A minibinder for a type-4 uracil-DNA glycosylase

A tyrosine sits in a loop of our target, offering both a ring to lean on and a hydroxyl for hydrogen bonding. The target is a type-4 uracil-DNA glycosylase from the bacterial candidate phyla, and the binder is a 65-residue miniprotein.

Target sequence: MTQKDKEEALRLLTEEQLPIVAAASDLHKTAKQVVPGDGNADAEVMFIGEAPGAKEDETGKPFMGAAGKFLNELLGSIGLQREDIFIANCIKHRPPENRDPLPEEITAYAPWLQRQIDIIDPKIIVTLGRFSMEFVLGPGFSISKIHGQAQSIARASLPAGRQVVMPMYHPAAALYSGKLRPVLLADFQKIPKAIELIKNPPKMETSTEGSKEADLQQRLL

Starting binder: MESPQDFRRRLARRILAIREERGLPDISDDELDDDVRHVRAIREAFGHDPRDLALALELFRRYLQ

This is the structural model for those sequences.
């Protein structure tokens, strides 16, 4: 798919999904508007957060508050801008009072995010915070243990294919913690290295596909 | 089992109590919602128990000075 084809597919996906989530969830009743995501439809890096807050609800764009400003700084540290990447949230409408999403809301919005991932087809997904990490990787992971470490998951649209996912702390946590700011800066440096390794994998020895995947994950550490 | 809305409201009361202790001016609902979001993010970064707010609120208190 061309970038223009991906842009049109994302637009049509939003039109398709809005009535579906409205039938399965009440979030649209209190949100000012949908926040489907923004950026380069053909991006190599897709960032996934939790849900829109007040600023995102008002503007229709993800990560527009103080956490979004810091995210721009982190992108700049690795030579990227918003126009180079794609940003979305797991939940596309602001929960009332910024409460945690409900299980039925997660279920309603999950297919929409999966379709966005399939259309964009990124080299790497970066999850921002515990919620999006669990949404993408499933339960049983600890962000303090795996932040900045590449994970590999099956992607349903690619029966033999794998998706690289790198969990990270949410930028909001680092705004006010001097200890987390350098952790996020260091973890962000791993993104371009991971993309390069995915695009130019090590020379394959006599080993199987499973051995190649394990070797790739080791080198991304 | 505490609902997400009840948890959010309990967290907001704790934030407002901290602000009152410090003699800080009133804030808007949107500003309070931002503080709620920040404390949740701090808890998720440092806490292993999602119900343990003590560390997150202490770090938030230090941020307010």
């Amino acid at each position: 798919m061309t970038q223009k084809d991906k842009e049109e597919a994302l637009r049509l996906l939003t039109e398709e999904q809005l009535p579906i989530v409205a039938a399965a969830s009440d979030l649209h009743k209190t949100a000012k508007q949908v926040v489907p995501g923004d950026g380069n439809a053909d991006a190599e890096v897709m960032f996934i957060g939790e849900a829109p807050g007040a600023k995102e609800d008002e503007t229709g764009k993800p990560f527009m508050g103080a956490a979004g400003k810091f995210l721009n700084e982190l992108l700049g540290s690795i030579g990227l801008q918003r126009e180079d990447i794609f940003i979305a949230n797991c939940i596309k409408h602001r929960p009332p009072e910024n409460r945690d999403p409900l299980p039925e809301e997660i279920t309603a919005y999950a297919p929409w995010l999966q379709r966005q991932i399939d259309i964009i087809d990124p080299k790497i997904i970066v999850t921002l915070g515990r919620f999006s990490m669990e949404f993408v990787l499933g339960p049983g992971f600890s962000i303090s243990k795996i932040h900045g470490q590449a994970q590999s998951i099956a992607r349903a649209s690619l029966p033999a294919g794998r998706q690289v996912v790198m969990p990270m702390y949410h930028p909001a946590a680092a705004l006010y913690s001097g200890k987390l700011r350098p952790v996020l800066l260091a973890d962000f440096q791993k993104i371009p290295k991971a993309i390069e390794l995915i695009k130019n994998p090590p020379k394959m020895e006599t080993s199987t596909e499973g051995s190649k995947e394990a070797d790739l994950q080791q080198r991304l550490l | 089992m505490e609902s997400p809305q009840d948890f959010r409201r309990r967290l907001a009361r704790r934030i407002l109590a901290i602000r009152e202790e410090r003699g800080l001016p009133d804030i808007s609902d949107d500003e309070l919602d931002d503080d709620v979001r920040h404390v949740r993010a701090i808890r998720e970064a440092f806490g292993h128990d999602p119900r343990d707010l003590a560390l997150a609120l202490e770090l938030f208190r230090r941020y307010l000075q």

Every structure and binding outcome here was computed, not measured. Each trial made one or two swaps in the binder and was compared with the best design so far.

1. The first trial put valine in place of His38, in helix 2, and serine in place of His48, in a loop. What the pair produced was weaker predicted binding. Neither this variant nor the starting binder could be placed reliably on the target, so the comparison was uncertain and no contact could explain it. Both histidines stayed.

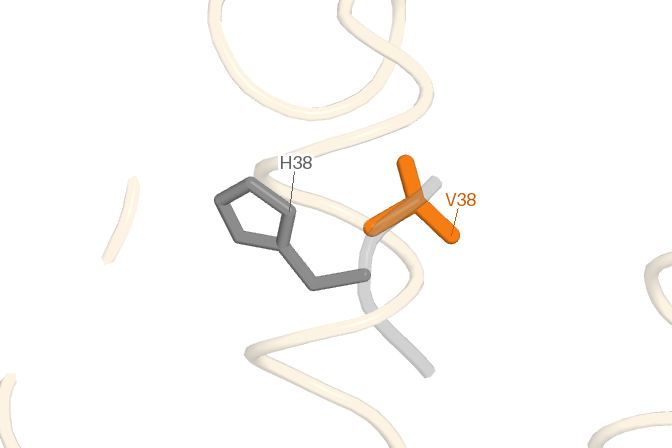
Valine in place of His38, with the old binder laid onto the new pose; old side chains are gray, new ones orange and target residues blue, though none is near enough to appear here. Throughout, dashed lines are the polar contacts of just the one model drawn; some don't hold up in repeat predictions, and the text doesn't count them.

2. Carrying glutamate in place of Leu59, in helix 3, the binder was greatly improved in predicted binding. It now took up a well-defined position, with Glu59 hydrogen-bonded to the target's Ser177. Leucine cannot make that bond, which may have been part of the benefit. Glu59 was carried forward.

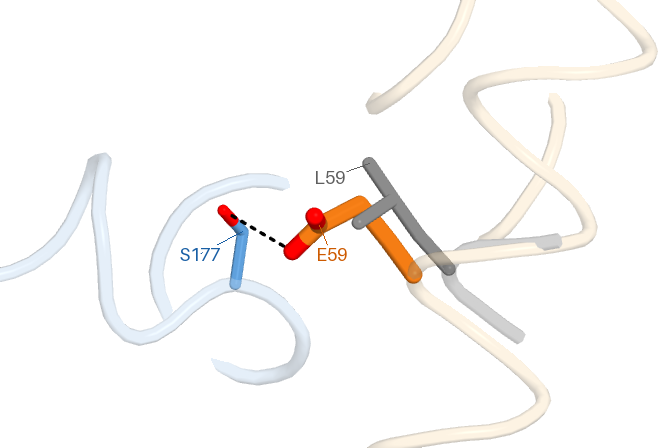
Glutamate in place of Leu59, with the target's Ser177.

3. Methionine in place of Ala41 and tyrosine in place of Ile42, both in helix 2, would on this prediction make binding little different. Ala41 had rested on the target's Ala172 and Ala173, whereas methionine touched Glu50, His170 and Ala173. Tyrosine kept isoleucine's contact with the target's Ala173 and added Ser177 and Leu180. Helix 2 gained other contacts while helix 1 lost some, perhaps an even trade. Neither swap was kept.

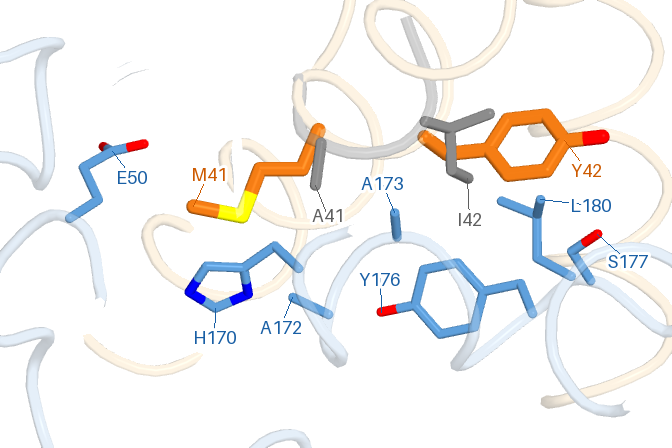
Methionine and tyrosine in place of Ala41 and Ile42, with target residues including His170, Ala173 and Leu180.

4. What tyrosine in place of the binder's loop residue His48 produced was weaker computed binding. Histidine had lain against the target's Arg130, while tyrosine found no lasting partner, possibly because its larger ring fitted less well. His48 remained.

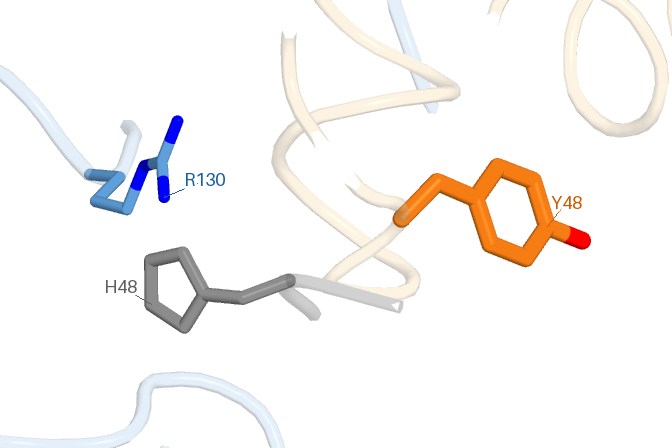
Tyrosine in place of His48, with the target's Arg130.

5. With tyrosine in place of Ala45, in helix 2, the binder was severely impaired in predicted binding. Alanine's methyl group had nestled against the target's Tyr169, and the variant could no longer be docked with confidence. There was probably no room for a ring, and alanine stayed.

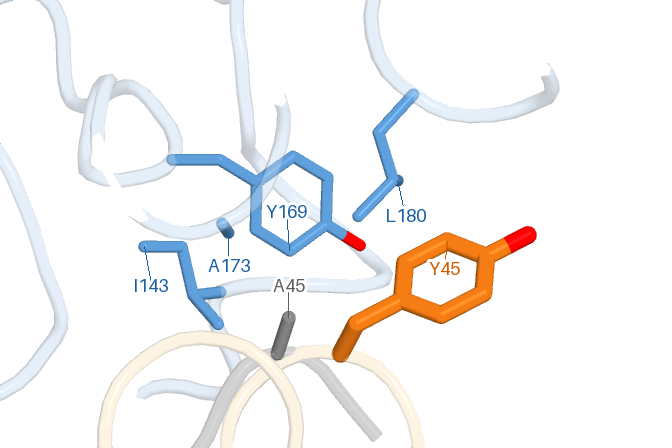
Tyrosine in place of Ala45, with the target's Ile143, Tyr169, Ala173 and Leu180.

6. Phenylalanine in place of Asp35, also in helix 2, was predicted to make binding much weaker. Aspartate had only grazed the target's Tyr176, yet with phenylalanine the binder's position became uncertain. So faint a contact did not explain so large a loss. The swap was dropped.

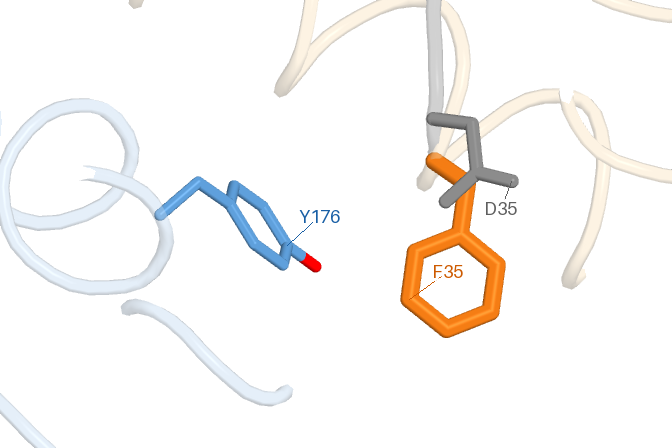
Phenylalanine in place of Asp35, with the target's Tyr176.

7. Proline in place of Asp30, early in helix 2, produced far weaker modelled binding. Aspartate had touched the target's Ala54 and formed a salt bridge with its Arg94; with proline, no dependable complex emerged. Losing the charge, constraining the backbone, or both could have been responsible. Asp30 was retained.

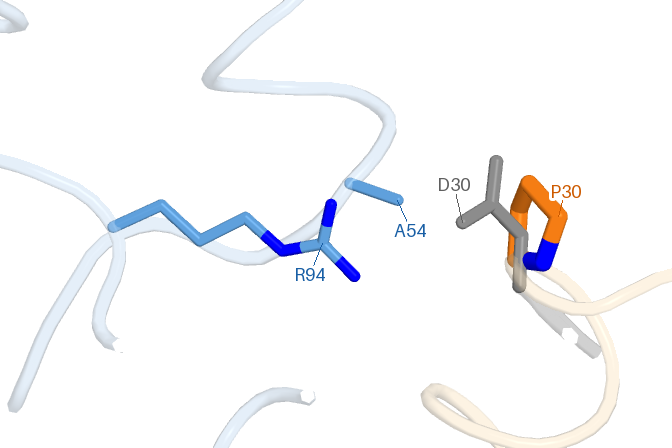
Proline in place of Asp30, with the target's Ala54 and Arg94.

8. Carrying aspartate in place of Glu59, the binder was greatly impaired in computed binding. Both acids hydrogen-bonded to the target's Ser177, so that bond alone could not account for glutamate's advantage. Its extra methylene may have allowed a better spacing between the proteins. Glu59 stayed.

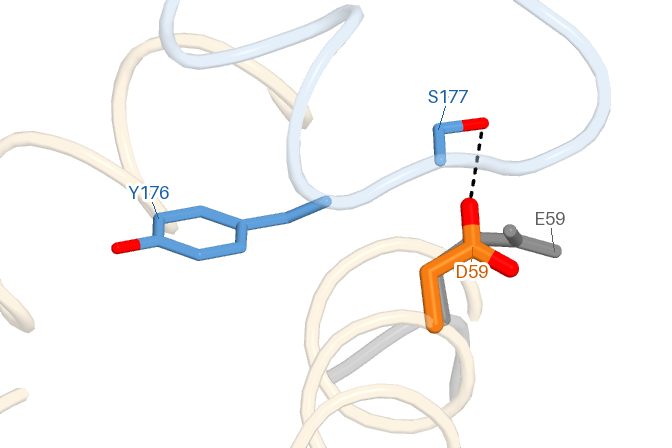
Aspartate in place of Glu59, with the target's Tyr176 and Ser177.

9. In helix 1, glutamate in place of Pro4 and aspartate in place of Gln5 would, by prediction, make binding far weaker. Pro4 had rested on the target's Asp100 and Leu102, and Gln5 had hydrogen-bonded to the target's Glu97 and touched its Arg99. The variant had no reliable placement. Two new acids facing target acids suggested repulsion, though neither swap was tested alone. Both were discarded.

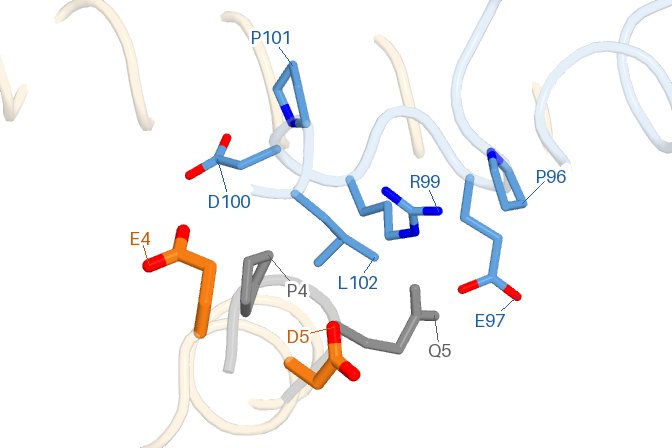
Glutamate and aspartate in place of Pro4 and Gln5, with target residues including Glu97, Arg99, Asp100 and Leu102.

10. What isoleucine in place of Ala41 produced was tighter predicted binding. It kept alanine's contacts with the target's Ala172 and Ala173 and also reached His170, plausibly burying more nonpolar surface. Elsewhere, the binder's Asp34 gained hydrogen bonds to the target's Asn98 and Ala54 backbone, although helix 1 lost contacts and the binder's Arg40 came near the target's like-charged Arg130. Ile41 was adopted.

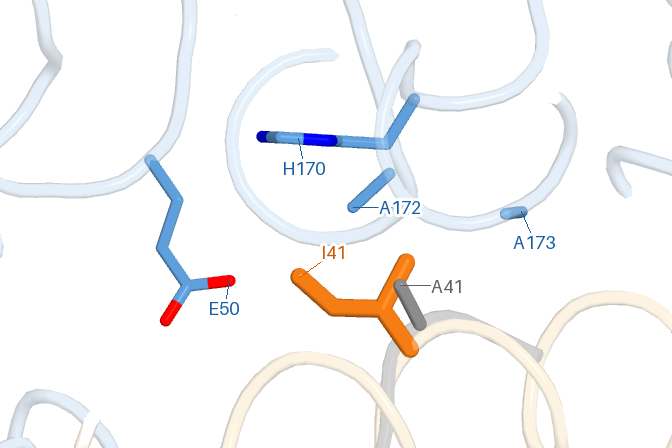
Isoleucine in place of Ala41, with the target's Glu50, His170, Ala172 and Ala173.

11. With aspartate in place of Glu44, in helix 2, the binder was improved in modelled binding. Glutamate had formed a salt bridge with the target's Arg130 but lay near its negative Asp100. Aspartate kept the bridge, packed against Arg130 and, in this model, stood clear of Asp100, so the shorter acid seemed the better fit. Helix 1 recovered its contacts, while the binder's Asp34 let go of the target's Ala54, and its Tyr63 of the target's Leu175. Asp44 was kept.

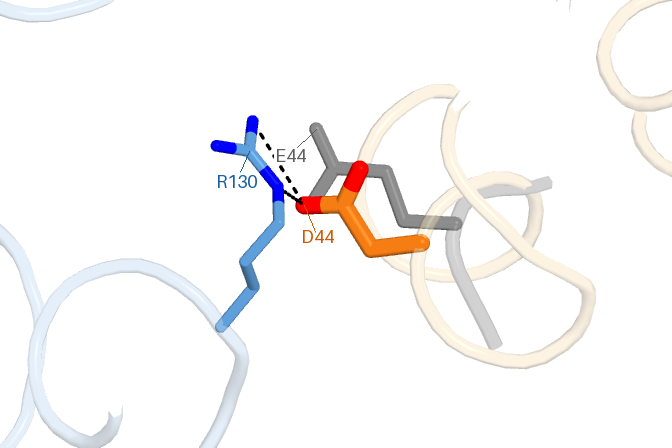
Aspartate in place of Glu44, with the target's Arg130.

12. Leucine in place of Ile42 and histidine in place of Phe46, both in helix 2, were predicted to make binding stronger. Isoleucine had touched the target's Tyr176, and leucine reached Ala173 as well. The binder's His38 and Val39 also gained contacts, with the target's Leu175 and Tyr176 respectively. Position 46 had no regular target partner before or after. Better packing around leucine was plausible, but the credit belonged to the pair, and both went forward.

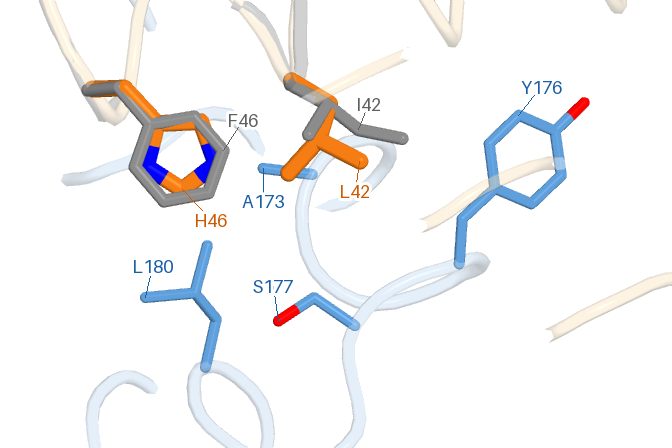
Leucine and histidine in place of Ile42 and Phe46, with the target's Ala173, Tyr176, Ser177 and Leu180.

13. Asparagine in place of His38 produced essentially unaltered computed binding. Histidine had lain across the target's Ala172, Leu175 and Tyr176. Asparagine touched only Tyr176 but hydrogen-bonded to it, perhaps making up for the lost packing. The best design so far kept His38.

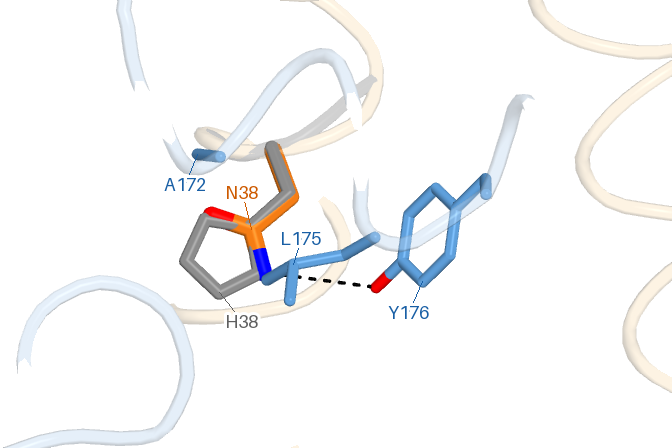
Asparagine in place of His38, with the target's Ala172, Leu175 and Tyr176.

14. Carrying tryptophan in place of Ile41 and tyrosine in place of Glu59, the binder was sharply impaired in predicted binding. Tryptophan gave up the target's Ala173 and hydrogen-bonded to its Glu50. Tyrosine touched the target's Ser177 without glutamate's hydrogen bond. Elsewhere, the binder's Asp35 lost its bond to the target's Tyr176, though its Arg37 gained a salt bridge with the target's Glu56. Either bulky ring might have disturbed the fit, and neither was kept.

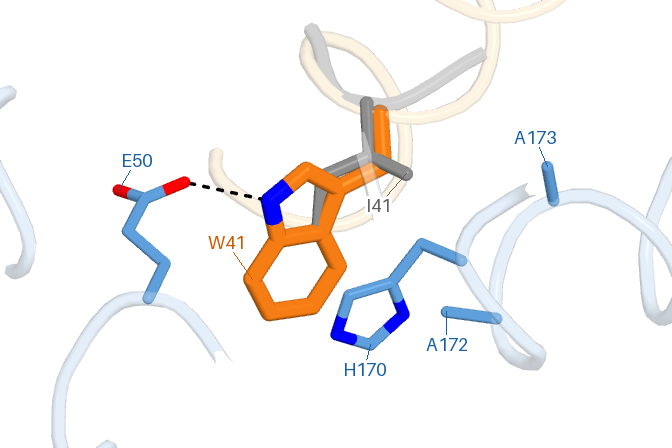
Tryptophan in place of Ile41, with the target's Glu50, His170, Ala172 and Ala173.

15. Histidine in place of Tyr63, in helix 3, would on this prediction leave binding about the same. Each leaned on the target's Tyr176, suggesting that either ring could serve. Tyr63 stayed.

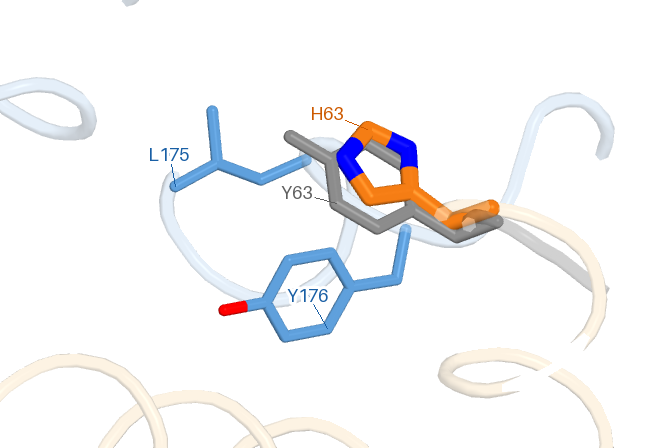
Histidine in place of Tyr63, with the target's Leu175 and Tyr176.

16. Aspartate in place of Arg9, in helix 1, with alanine in place of Asp52, in helix 3, produced tighter predicted binding. The direct contacts did not explain this: Arg9's salt bridge with the target's Glu97 gave way to neighbouring like charges, and position 52 had no steady target partner in either form. However, the binder's Arg8 took over that bridge, and its Arg40 bonded to the backbone of the target's Asn98, while the binder's Asp34 and Arg37 lost hydrogen bonds. The rearrangement may have helped overall, and both swaps were kept.

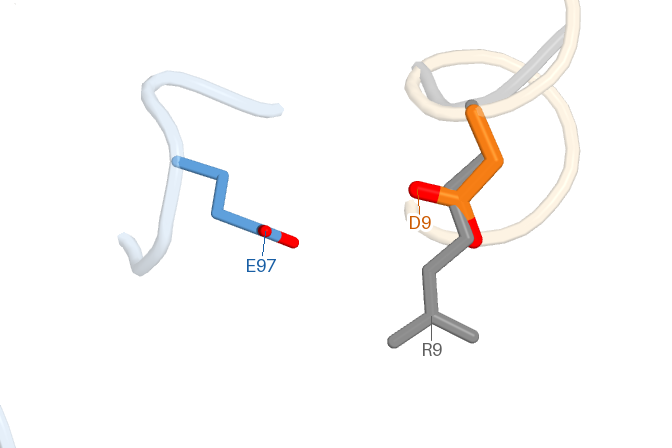
Aspartate in place of Arg9, with the target's Glu97.

That design was the best overall, with a confidently modelled interface and far better predicted binding than the start. It carried Asp9, Ile41, Leu42, Asp44, His46, Ala52 and Glu59.

Final binder: MESPQDFRDRLARRILAIREERGLPDISDDELDDDVRHVRILRDAHGHDPRALALALEEFRRYLQ

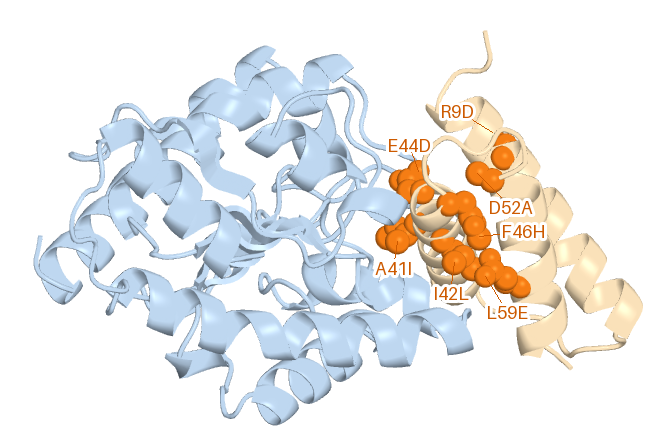
The final complex, with the target pale blue, the binder pale orange and the side chains that differ from the start as orange spheres.

So what did this target want? The predictions favored a binder helix presenting medium-sized nonpolar side chains, Ile41 and Leu42, to the target's His170, Ala172, Ala173 and Tyr176, with a small alanine at binder position 45. Around that patch they favored well-placed acids on the binder: Glu59 for the target's Ser177, Asp44 for its Arg130, Asp30 for its Arg94 and Asp35 for its Tyr176. The binder's Pro4, Gln5, Arg8 and Arg40 engaged the target loop from Glu97 to Leu102, while binder positions 38 and 63 tolerated asparagine and histidine respectively.

In the binder, the predictions disfavored phenylalanine at 35, tyrosine at 45 or 48, proline at 30, paired acids at 4 and 5, and paired large rings at 41 and 59. Even with charge unchanged, length mattered: they preferred the shorter acid at 44 and, strongly, the longer one at 59.